# Fitting an antibody to the exposed strands of a glyoxalase

How does an antibody grip a surface where charges, aromatic rings and bare backbone lie side by side? This site on a bacterial glyoxalase offers all of them, across several strands, their neighboring loops and a piece of helix. Covering a ring sheds water at little cost, but covering a polar group usually means supplying it with a new partner.

Target sequence: MKLNAGIITSKLDETKKFYRDVLGFGVRFESDWYILLHTPDGNDEIAFLQPEHPGQAPVFQPAFNGKGVFLTIEVEDVDAEYKRIKELKIPVVVELKNEDWGDRHFAVVDPNGIGIDFVKHTAPGS

Starting antibody Fv: VH: EVKLLESGGGLVQPGGSQKLSCAASGFTFSDYEMSWVRQAPGKGLEWIGEINPVNGFTNYTPSLKDKFIISRDNAKNTLYLQMSKVRSEDTALYYCARNYNSRADYWGQGTTLTVSS VL: DIVMTQAAFSNPVTLGTSASISCRSSKSALKFKGIVFLYWYLQKPGQSPQLLIYQGSSRASGVPDRFSSSGSGTDFTLRISRVEAEDVGVYYCAQSKEFPYTFGGGTKLEIK

Co-folded model of the target and the binder:
């Protein structure tokens, strides 16, 4: 069993540009109403779709409302990733820090309002 | 016009190292994944790997992963293939290719690596 | 790894007739309804490979409409109507559904 998320948004071009140019995702498939993106290593995917597409069942037509979804991206070197993101001048909404539960992370926001949390997991309180 | 020109092939001894280059022109190099594909004499195509234009992340055919290192210099519009510990089965024509939406839409003419004792 | 399987040779064909080249993937090349991660490349004698068909059935720029591809998830056929002398070469199927990307072994098309 494999899983990917589909986000229904009218901002396909902006979303593709952000995920490709800022996050380094690849484009696996693209049409005028559907984009399938993959992580740099190709192991994980996320899709973005135009709202109200007549070829979609009604449950898949309403647009994402911009709230309540975030993505966790585990990276080997979160400090290097933070430096790269700052060099691109992307606004950081959670500054790089250590959390009490062991994560070292920072976060940005995609064009749709989805939080992107870059994380290195570590042992709590070590 | 998109152009890809490989270089750096030649004769190498077994166990040796070699670095191949691919000079790109006619497109915005930093917008595209780039890949290496090889073809042993009389054989089919073998995908070596691909490099991401943004963060330099590389994907390899697993059997080649620790032997070959793909890198790129976006300022020089150049793709590289560093090979180490080469063996006779690495003798091949090495192609540089531009990837767009998961397909190799332009290919260079290739450069030949010959590994012989 | 997804293994792409092709016969090494097709039967030699007479100019102007149809040819078919088969490809089988060890895993479905479908990802989403209507999306096919199956590709065809042609390598003419002494030349580099060139993209012929992408995403199952779409022709690359400059590829004549006598080339077509069809298939059912794991079994694919490239069909060449009205074969011309310039069609001689080795045809490779490939997948880009997942890394590592893989090619079939190639099928050589010969003219009688």
């Amino acid at each position: 069993m494999k899983l990917n998320a589909g986000i229904i948004t009218s901002k396909l071009d902006e979303t593709k540009k952000f995920y490709r140019d800022v996050l380094g995702f690849g484009v696996r498939f693209e049409s005028d109403w559907y984009i399938l993106l993959h992580t740099p290593d190709g192991n994980d995917e996320i899709a973005f779709l135009q709202p109200e597409h007549p070829g979609q069942a009604p449950v898949f037509q309403p647009a994402f409302n911009g709230k309540g979804v975030f993505l966790t991206i585990e990276v080997e070197d979160v400090d290097a990733e933070y430096k790269r993101i700052k060099e691109l001048k992307i606004p950081v909404v959670v500054e790089l820090k250590n959390e009490d539960w062991g994560d070292r992370h920072f976060a940005v926001v995609d064009p749709n309002g989805i939080g992107i949390d870059f994380v290195k997991h570590t042992a709590p309180g070590s | 016009e998109v152009k890809l020109l490989e270089s750096g092939g030649g004769l190498v001894q077994p166990g040796g190292s070699q670095k191949l280059s691919c000079a790109a022109s006619g497109f915005t190099f930093s917008d595209y994944e780039m890949s290496w594909v090889r073809q042993a004499p009389g054989k089919g195509l073998e995908w070596i790997g691909e490099i991401n234009p943004v963060n330099g992340f590389t994907n390899y055919t697993p059997s080649l992963k620790d032997k070959f290192i793909i890198s790129r210099d976006n300022a020089k519009n150049t793709l590289y293939l560093q090979m180490s510990k080469v063996r006779s089965e690495d003798t091949a024509l090495y192609y540089c290719a531009r990837n767009y939406n998961s397909r190799a839409d332009y290919w260079g003419q290739g450069t030949t690596l010959t590994v012989s004792s | 790894d997804i293994v792409m399987t092709q016969a090494a040779f097709s039967n030699p064909v007479t100019l102007g007739t149809s040819a078919s080249i088969s490809c089988r993937s060890s895993k479905s090349a479908l990802k989403f309804k209507g999306i096919v991660f199956l590709y065809w490349y042609l390598q003419k004698p002494g030349q580099s490979p060139q993209l012929l068909i992408y995403q199952g059935s779409s022709r690359a720029s400059g590829v004549p409409d006598r080339f077509s591809s069809s298939g059912s998830g794991t079994d694919f056929t490239l069909r060449i109507s009205r074969v011309e002398a310039e069609d001689v070469g080795v045809y490779y199927c490939a997948q880009s559904k997942e890394f590592p990307y893989t090619f079939g072994g190639g099928t050589k098309l010969e003219i009688k």

All structures and outcomes here come from computation, and none was measured in an experiment. Each variant is made from the best design so far, called the baseline, and compared with it. Numbering is sequential along each chain rather than by an antibody scheme. Antibody residues are marked heavy-chain or light-chain, and the others belong to the target.

## 1. Heavy-chain N101D

Heavy-chain Asn101, in CDR-H3, rests against target Val27 and hydrogen-bonds to Glu30. N101D keeps its shape and adds a negative charge.

The edit is predicted to weaken binding, and the baseline stands. No reliable bound structure emerges, but repulsion between the new carboxylate and Glu30 is a plausible cause.

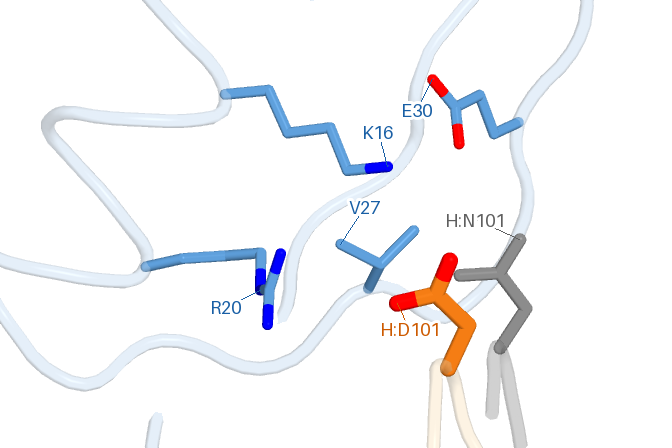
Heavy-chain N101D near target Lys16, Arg20, Val27 and Glu30, with the old side chain in gray, the new one in orange and the target's residues in blue. Throughout, dashed lines are the polar contacts of just the one model drawn; the text goes by what most predictions agree on, which may be fewer bonds.

## 2. Heavy-chain F57V

In CDR-H2, heavy-chain Phe57 lies against Pro40 and Asp41 in a target loop. F57V exchanges its ring for a short, branched side chain.

This variant is a poorer predicted binder and is dropped. Its placement on the target is uncertain, though valine may simply be too short to cover the proline.

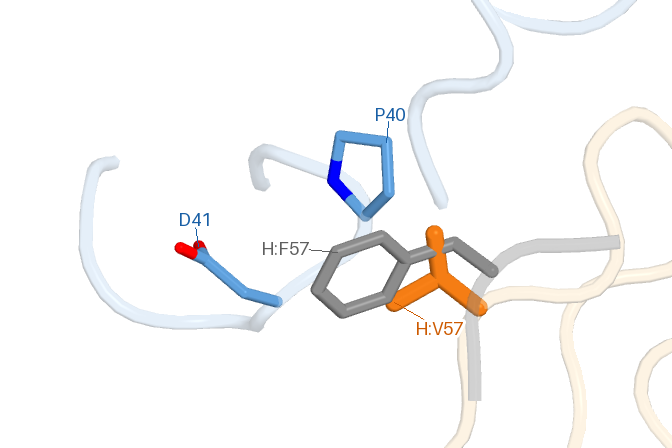
Heavy-chain F57V beside target Pro40 and Asp41.

## 3. Heavy-chain V54H + N101L

Heavy-chain Val54, which touches target Asp21 and Gly24 from CDR-H2, becomes histidine. Heavy-chain Asn101, the hydrogen-bond partner of Glu30, becomes leucine.

The pair is computed to be unfavorable and is not kept. Leucine's side chain cannot hydrogen-bond, and histidine needs more room than valine. With no dependable model of the complex, either edit or both could be responsible.

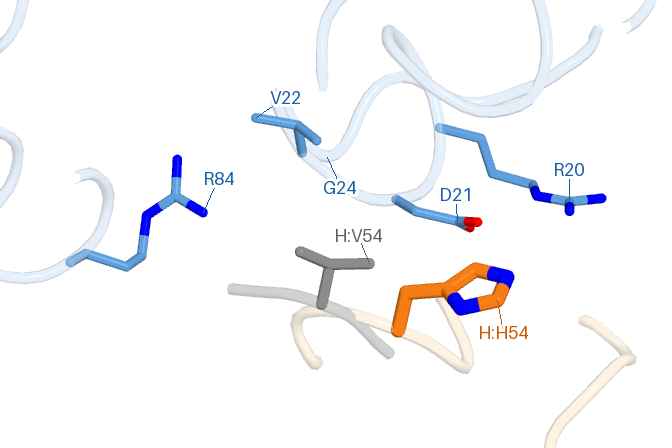
Heavy-chain V54H with target Arg20, Asp21 and Gly24 among its neighbors.

## 4. Heavy-chain N52L

Heavy-chain Asn52, in CDR-H2, sits against target Gly24 and hydrogen-bonds to its backbone. N52L substitutes a nonpolar side chain of similar size.

The edit is predicted to strengthen binding and enters the baseline. The leucine settles against Gly26, where the lack of a side chain leaves the strand open. Heavy-chain Glu33 and Asn55 gain hydrogen bonds to the backbone of target Val27 and Gly24, respectively, and heavy-chain Pro53 meets target Arg20. In exchange, heavy-chain Val54 leaves Gly24 and heavy-chain Ser102 loses its bond to Val27. Leucine probably helps by covering the strand while its neighbors take over the polar work.

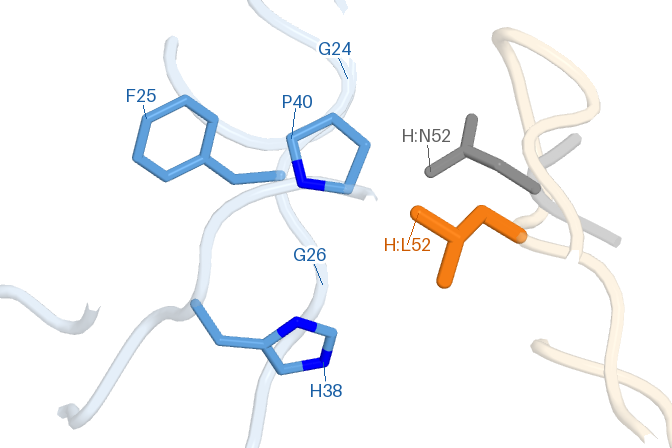
Heavy-chain N52L among target Gly24, Phe25, Gly26, His38 and Pro40.

## 5. Light-chain F37V + S96W

Light-chain Phe37, in CDR-L1, presses against target Arg28 and Phe29, while light-chain Ser96, in CDR-L3, only grazes Arg28. These edits shrink the first side chain and greatly enlarge the second.

Together they are predicted to impair binding severely, so both are discarded. The antibody finds no convincing position on the target. Lost ring packing, crowding by tryptophan, or both could account for this.

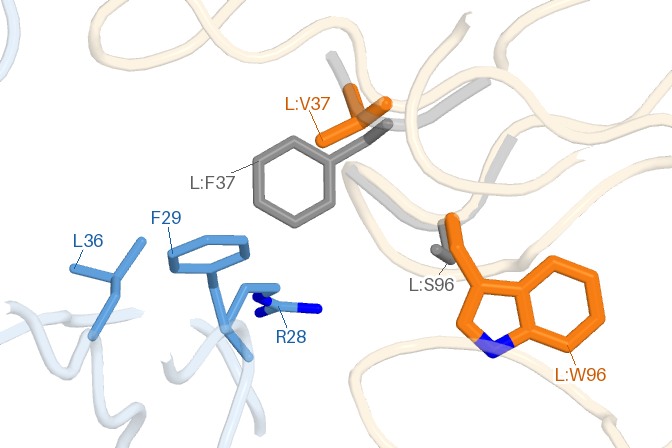
Light-chain F37V + S96W, overlaid on the baseline's bound position, with target Arg28, Phe29 and Leu36.

## 6. Light-chain F37G

Here light-chain Phe37 changes alone. Glycine removes the whole side chain that meets target Arg28 and Phe29.

The result is a far poorer predicted binder, and the phenylalanine stays. There is no trustworthy complex to inspect, but the ring probably supplies important packing, since it suits both another ring and the long side chain of arginine. Glycine may also loosen the loop.

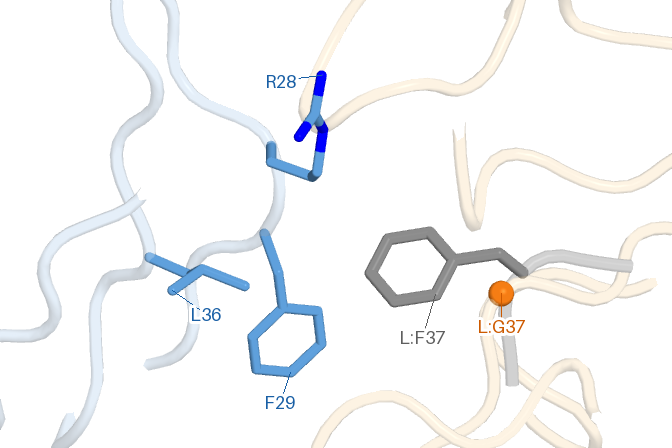
Light-chain F37G facing target Arg28, Phe29 and Leu36.

## 7. Light-chain F32K

Light-chain Phe32, also in CDR-L1, leans on target Tyr34. F32K replaces it with a flexible, positively charged side chain.

Binding is predicted to weaken, leaving the baseline unchanged. The lysine hydrogen-bonds to target Asn4, and neighboring light-chain Lys33 comes against Tyr34. These contacts apparently do not repay the loss of ring-to-ring packing.

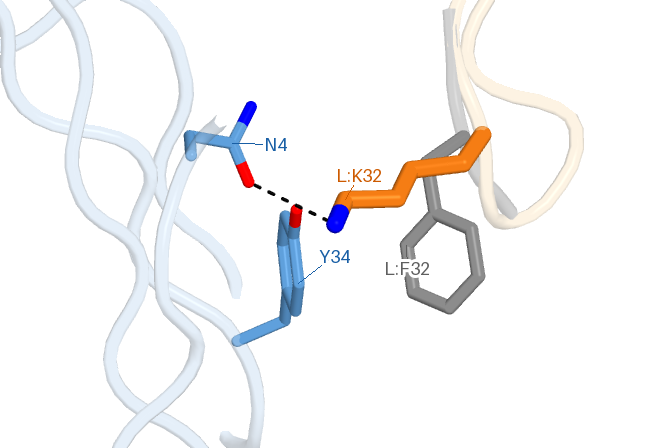
Light-chain F32K with target Asn4 and Tyr34.

## 8. Light-chain F32W

F32W puts a larger aromatic group where light-chain Phe32 meets target Tyr34.

This edit is computed to be unfavorable and is set aside. Tryptophan keeps the Tyr34 contact and also reaches Trp33, Leu49 and Gln56, so the contacts do not explain the result. Taken with the lysine variant, it suggests that phenylalanine's particular size and shape suit this spot.

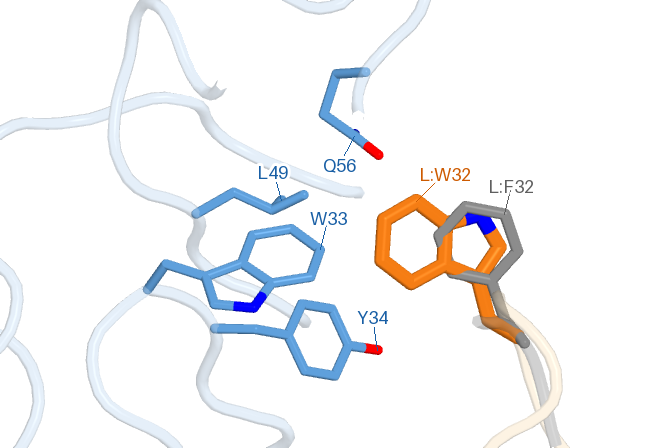
Light-chain F32W among target Trp33, Tyr34, Leu49 and Gln56.

## 9. Light-chain I35S

Light-chain Ile35, in CDR-L1, contacts the aromatic target residues Phe29 and Tyr34. I35S makes it small and polar.

The change is predicted to weaken binding greatly and is not carried forward. No clear binding arrangement results. Serine would probably leave the rings poorly covered and bring a hydroxyl into a greasy patch.

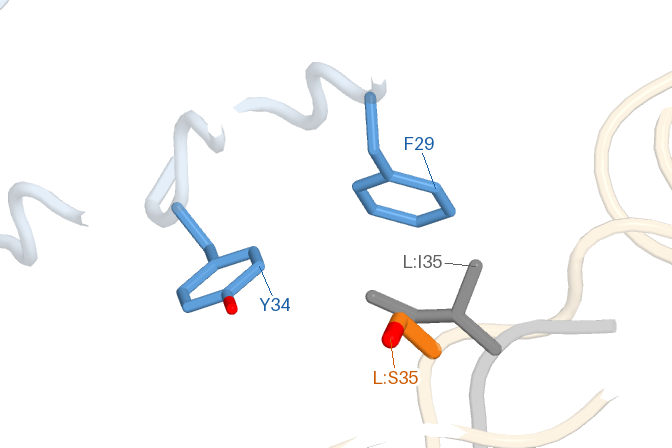
Light-chain I35S next to target Phe29 and Tyr34.

## 10. Light-chain F37E

Light-chain Phe37 lies against target Phe29 and the positively charged Arg28. F37E places a negative charge there.

Glutamate is computed to be highly unfavorable, and the baseline holds. A salt bridge with Arg28 is conceivable, but the complex cannot be modelled with confidence. Every variant lacking this ring has fared very poorly, which points to packing that a complementary charge cannot replace.

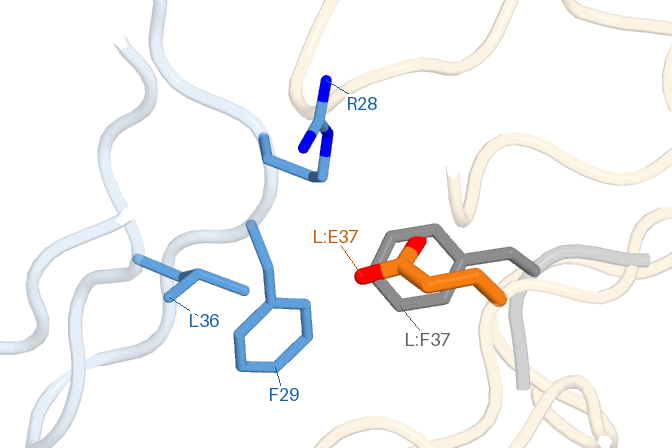
Light-chain F37E near target Arg28, Phe29 and Leu36.

## 11. Heavy-chain Y100K + light-chain K97D

Heavy-chain Tyr100, in CDR-H3, just brushes target Glu30 and becomes lysine. Light-chain Lys97, in CDR-L3, has only marginal contact with target Arg28 and Glu45 and becomes aspartate.

This variant is a much poorer predicted binder and is rejected. Its bound structure is unresolved, and such faint original contacts do not explain so large a loss. The old residues may support the loops or the local charge balance, but their roles cannot be separated here.

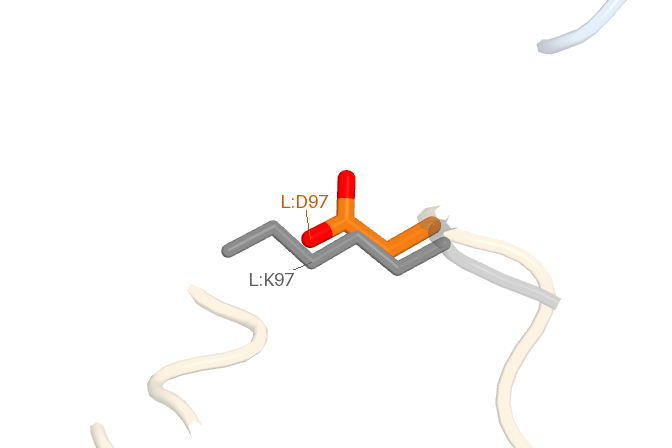
Light-chain K97D, with no target residue close enough to be drawn.

## 12. Heavy-chain V54T

Heavy-chain Val54 now touches Asp21 on the target's helix. V54T keeps the branched shape and swaps a methyl group for a hydroxyl.

Predicted binding is essentially unchanged, so valine remains. Threonine still touches Asp21, although heavy-chain Asn55 loses its hydrogen bond to the Gly24 backbone. The position seems to tolerate some polarity in a side chain of this size.

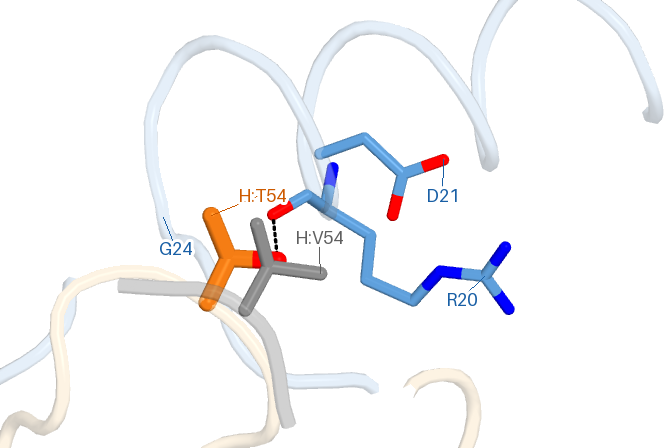
Heavy-chain V54T beside target Arg20, Asp21 and Gly24.

## 13. Light-chain F99Y

From CDR-L3, light-chain Phe99 covers target His38, Asp41 and Gly42. F99Y adds a hydroxyl to its ring.

The edit is predicted to improve binding and joins the baseline. Tyrosine keeps the same partners, while light-chain Lys33 gains contact with target Tyr34. The hydroxyl may suit these polar surroundings, but it shows no new hydrogen bond to the target, so the cause is uncertain.

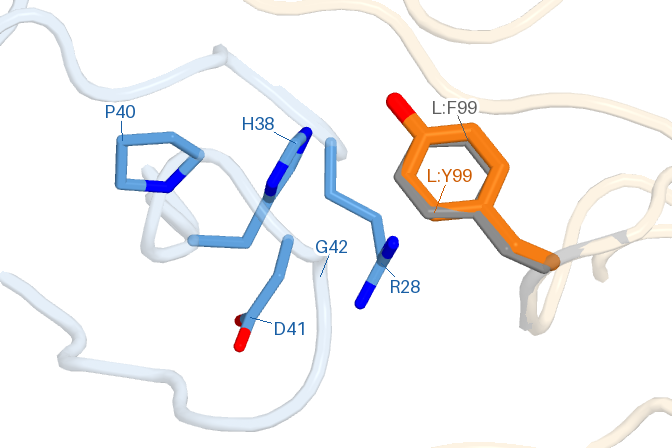
Light-chain F99Y with target Arg28, His38, Pro40, Asp41 and Gly42.

## 14. Light-chain K33F

Light-chain Lys33, in CDR-L1, runs alongside target Trp33 and Tyr34 and hydrogen-bonds to Gln56. K33F replaces it with an uncharged ring.

The computed effect is about neutral, and lysine is retained. The new ring touches Trp33, Tyr34, Leu49 and Gln56, and the backbone of light-chain Lys97 gains a hydrogen bond to target Arg28. However, the bond to Gln56 disappears, light-chain Phe32 leaves Tyr34, and heavy-chain Tyr100 leaves Glu30. The gains and losses plausibly cancel.

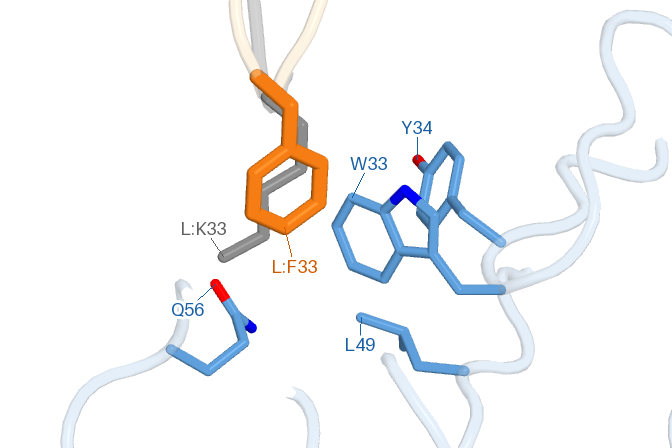
Light-chain K33F among target Trp33, Tyr34, Leu49 and Gln56.

## 15. Heavy-chain N55S + F57Y

In CDR-H2, heavy-chain Asn55 touches target Gly24 and hydrogen-bonds to its backbone, while heavy-chain Phe57 covers Pro40 and Asp41. The edits shorten the first and add a hydroxyl to the second.

This variant is a better predicted binder and becomes the baseline. Both new residues preserve the old contacts, which therefore offer no clear explanation. Serine may make its bond with less flexibility to give up, or tyrosine may better suit a polar loop. Neither edit can be credited alone.

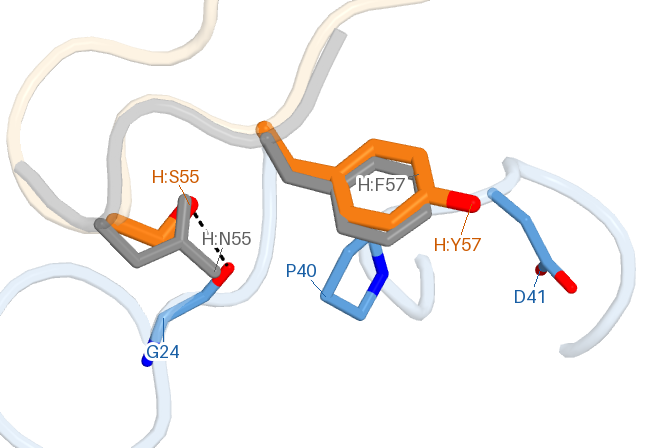
Heavy-chain N55S + F57Y with target Gly24, Pro40 and Asp41.

## 16. Heavy-chain L52S + Y57H

Heavy-chain Leu52 spans target Gly26 and Pro40, and heavy-chain Tyr57 rests on Pro40 and Asp41. Both become smaller, polar residues.

The combination is predicted to impair binding and is dropped. Serine makes no lasting contact, and histidine keeps Pro40 but loses Asp41. Heavy-chain Glu33 loses its bond to the Val27 backbone, and heavy-chain Ser55 parts from Gly24. Packing here may hold the neighboring hydrogen bonds in place, though each edit's share is unknown.

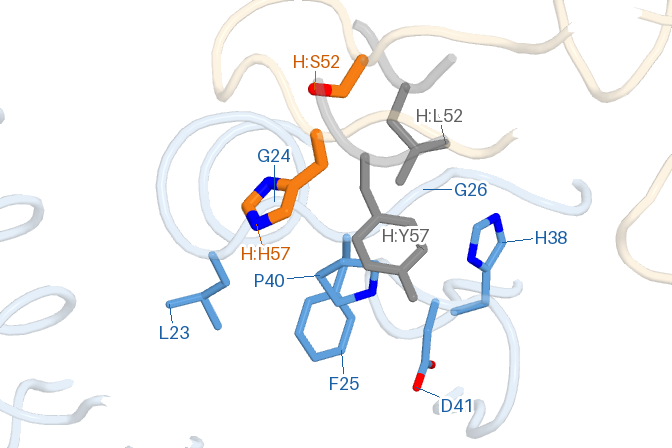
Heavy-chain L52S + Y57H near target residues including Gly24, Gly26, Pro40 and Asp41.

## 17. Heavy-chain V54Q + N101R

Heavy-chain Val54, against target Asp21, becomes glutamine. Heavy-chain Asn101, which now touches target Phe29 and Glu30 and hydrogen-bonds to the Glu30 backbone, becomes arginine.

Binding is predicted to weaken sharply, and neither edit is kept. Yet glutamine still meets Asp21, and arginine keeps the backbone bond while adding a salt bridge to Glu30. Heavy-chain Asp31 and Leu52 also gain contact with target Arg20 and His38, respectively. Heavy-chain position 101 loses Phe29 and heavy-chain Tyr100 loses Glu30, which hardly explains so large a drop. One or both longer side chains may be costly to accommodate.

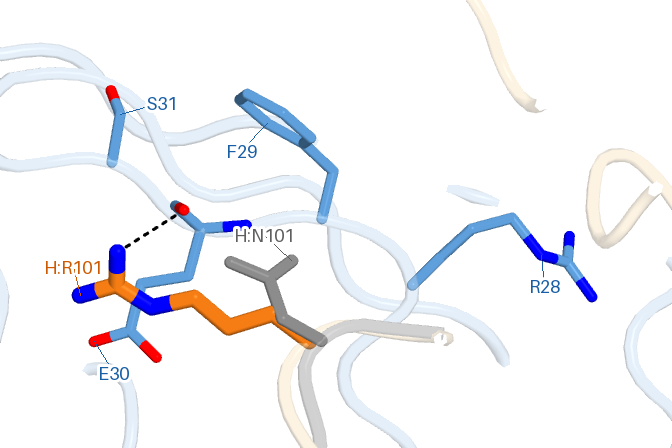
Heavy-chain N101R alongside target Arg28, Phe29, Glu30 and Ser31.

## The resulting design

The best design carries heavy-chain N52L + N55S + F57Y and light-chain F99Y. It is a far better predicted binder than the starting antibody.

Final sequence: VH: EVKLLESGGGLVQPGGSQKLSCAASGFTFSDYEMSWVRQAPGKGLEWIGEILPVSGYTNYTPSLKDKFIISRDNAKNTLYLQMSKVRSEDTALYYCARNYNSRADYWGQGTTLTVSS VL: DIVMTQAAFSNPVTLGTSASISCRSSKSALKFKGIVFLYWYLQKPGQSPQLLIYQGSSRASGVPDRFSSSGSGTDFTLRISRVEAEDVGVYYCAQSKEYPYTFGGGTKLEIK

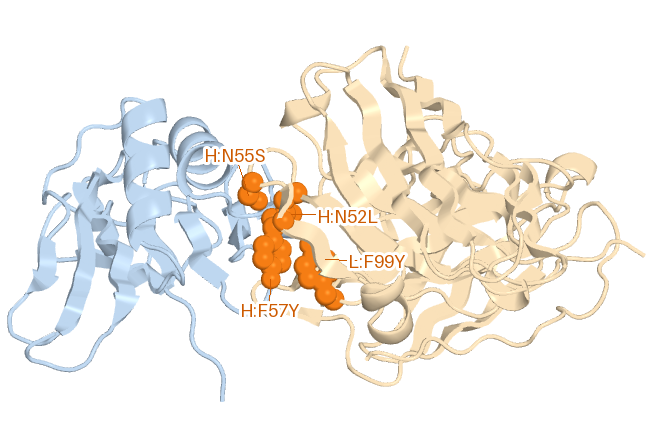
The whole final complex, with the target in pale blue, the antibody in pale orange and the side chains that differ from the start as orange spheres.

## What this target wants from a binder

The predictions favor nonpolar cover over target Arg28, Phe29 and Tyr34. Light-chain Phe37 and Ile35 appear especially important, and at light-chain position 32 phenylalanine is preferred to both lysine and tryptophan.

Around target His38 to Gly42, they favor aromatic rings, with tyrosine at light-chain 99 and phenylalanine or tyrosine at heavy-chain 57. Over target Gly26 they favor leucine at heavy-chain 52, accompanied by polar side chains that bond to the target's backbone: heavy-chain Glu33 to Val27, heavy-chain Ser55 to Gly24 and heavy-chain Asn101 to Glu30. Heavy-chain 54 accepts a small branched residue, valine or threonine.

The predictions argue against shrinking the nonpolar anchors, trading their rings for charges, or replacing the compact, neutral amide at heavy-chain 101. A larger contact surface or an added salt bridge does not by itself make a better predicted binder here.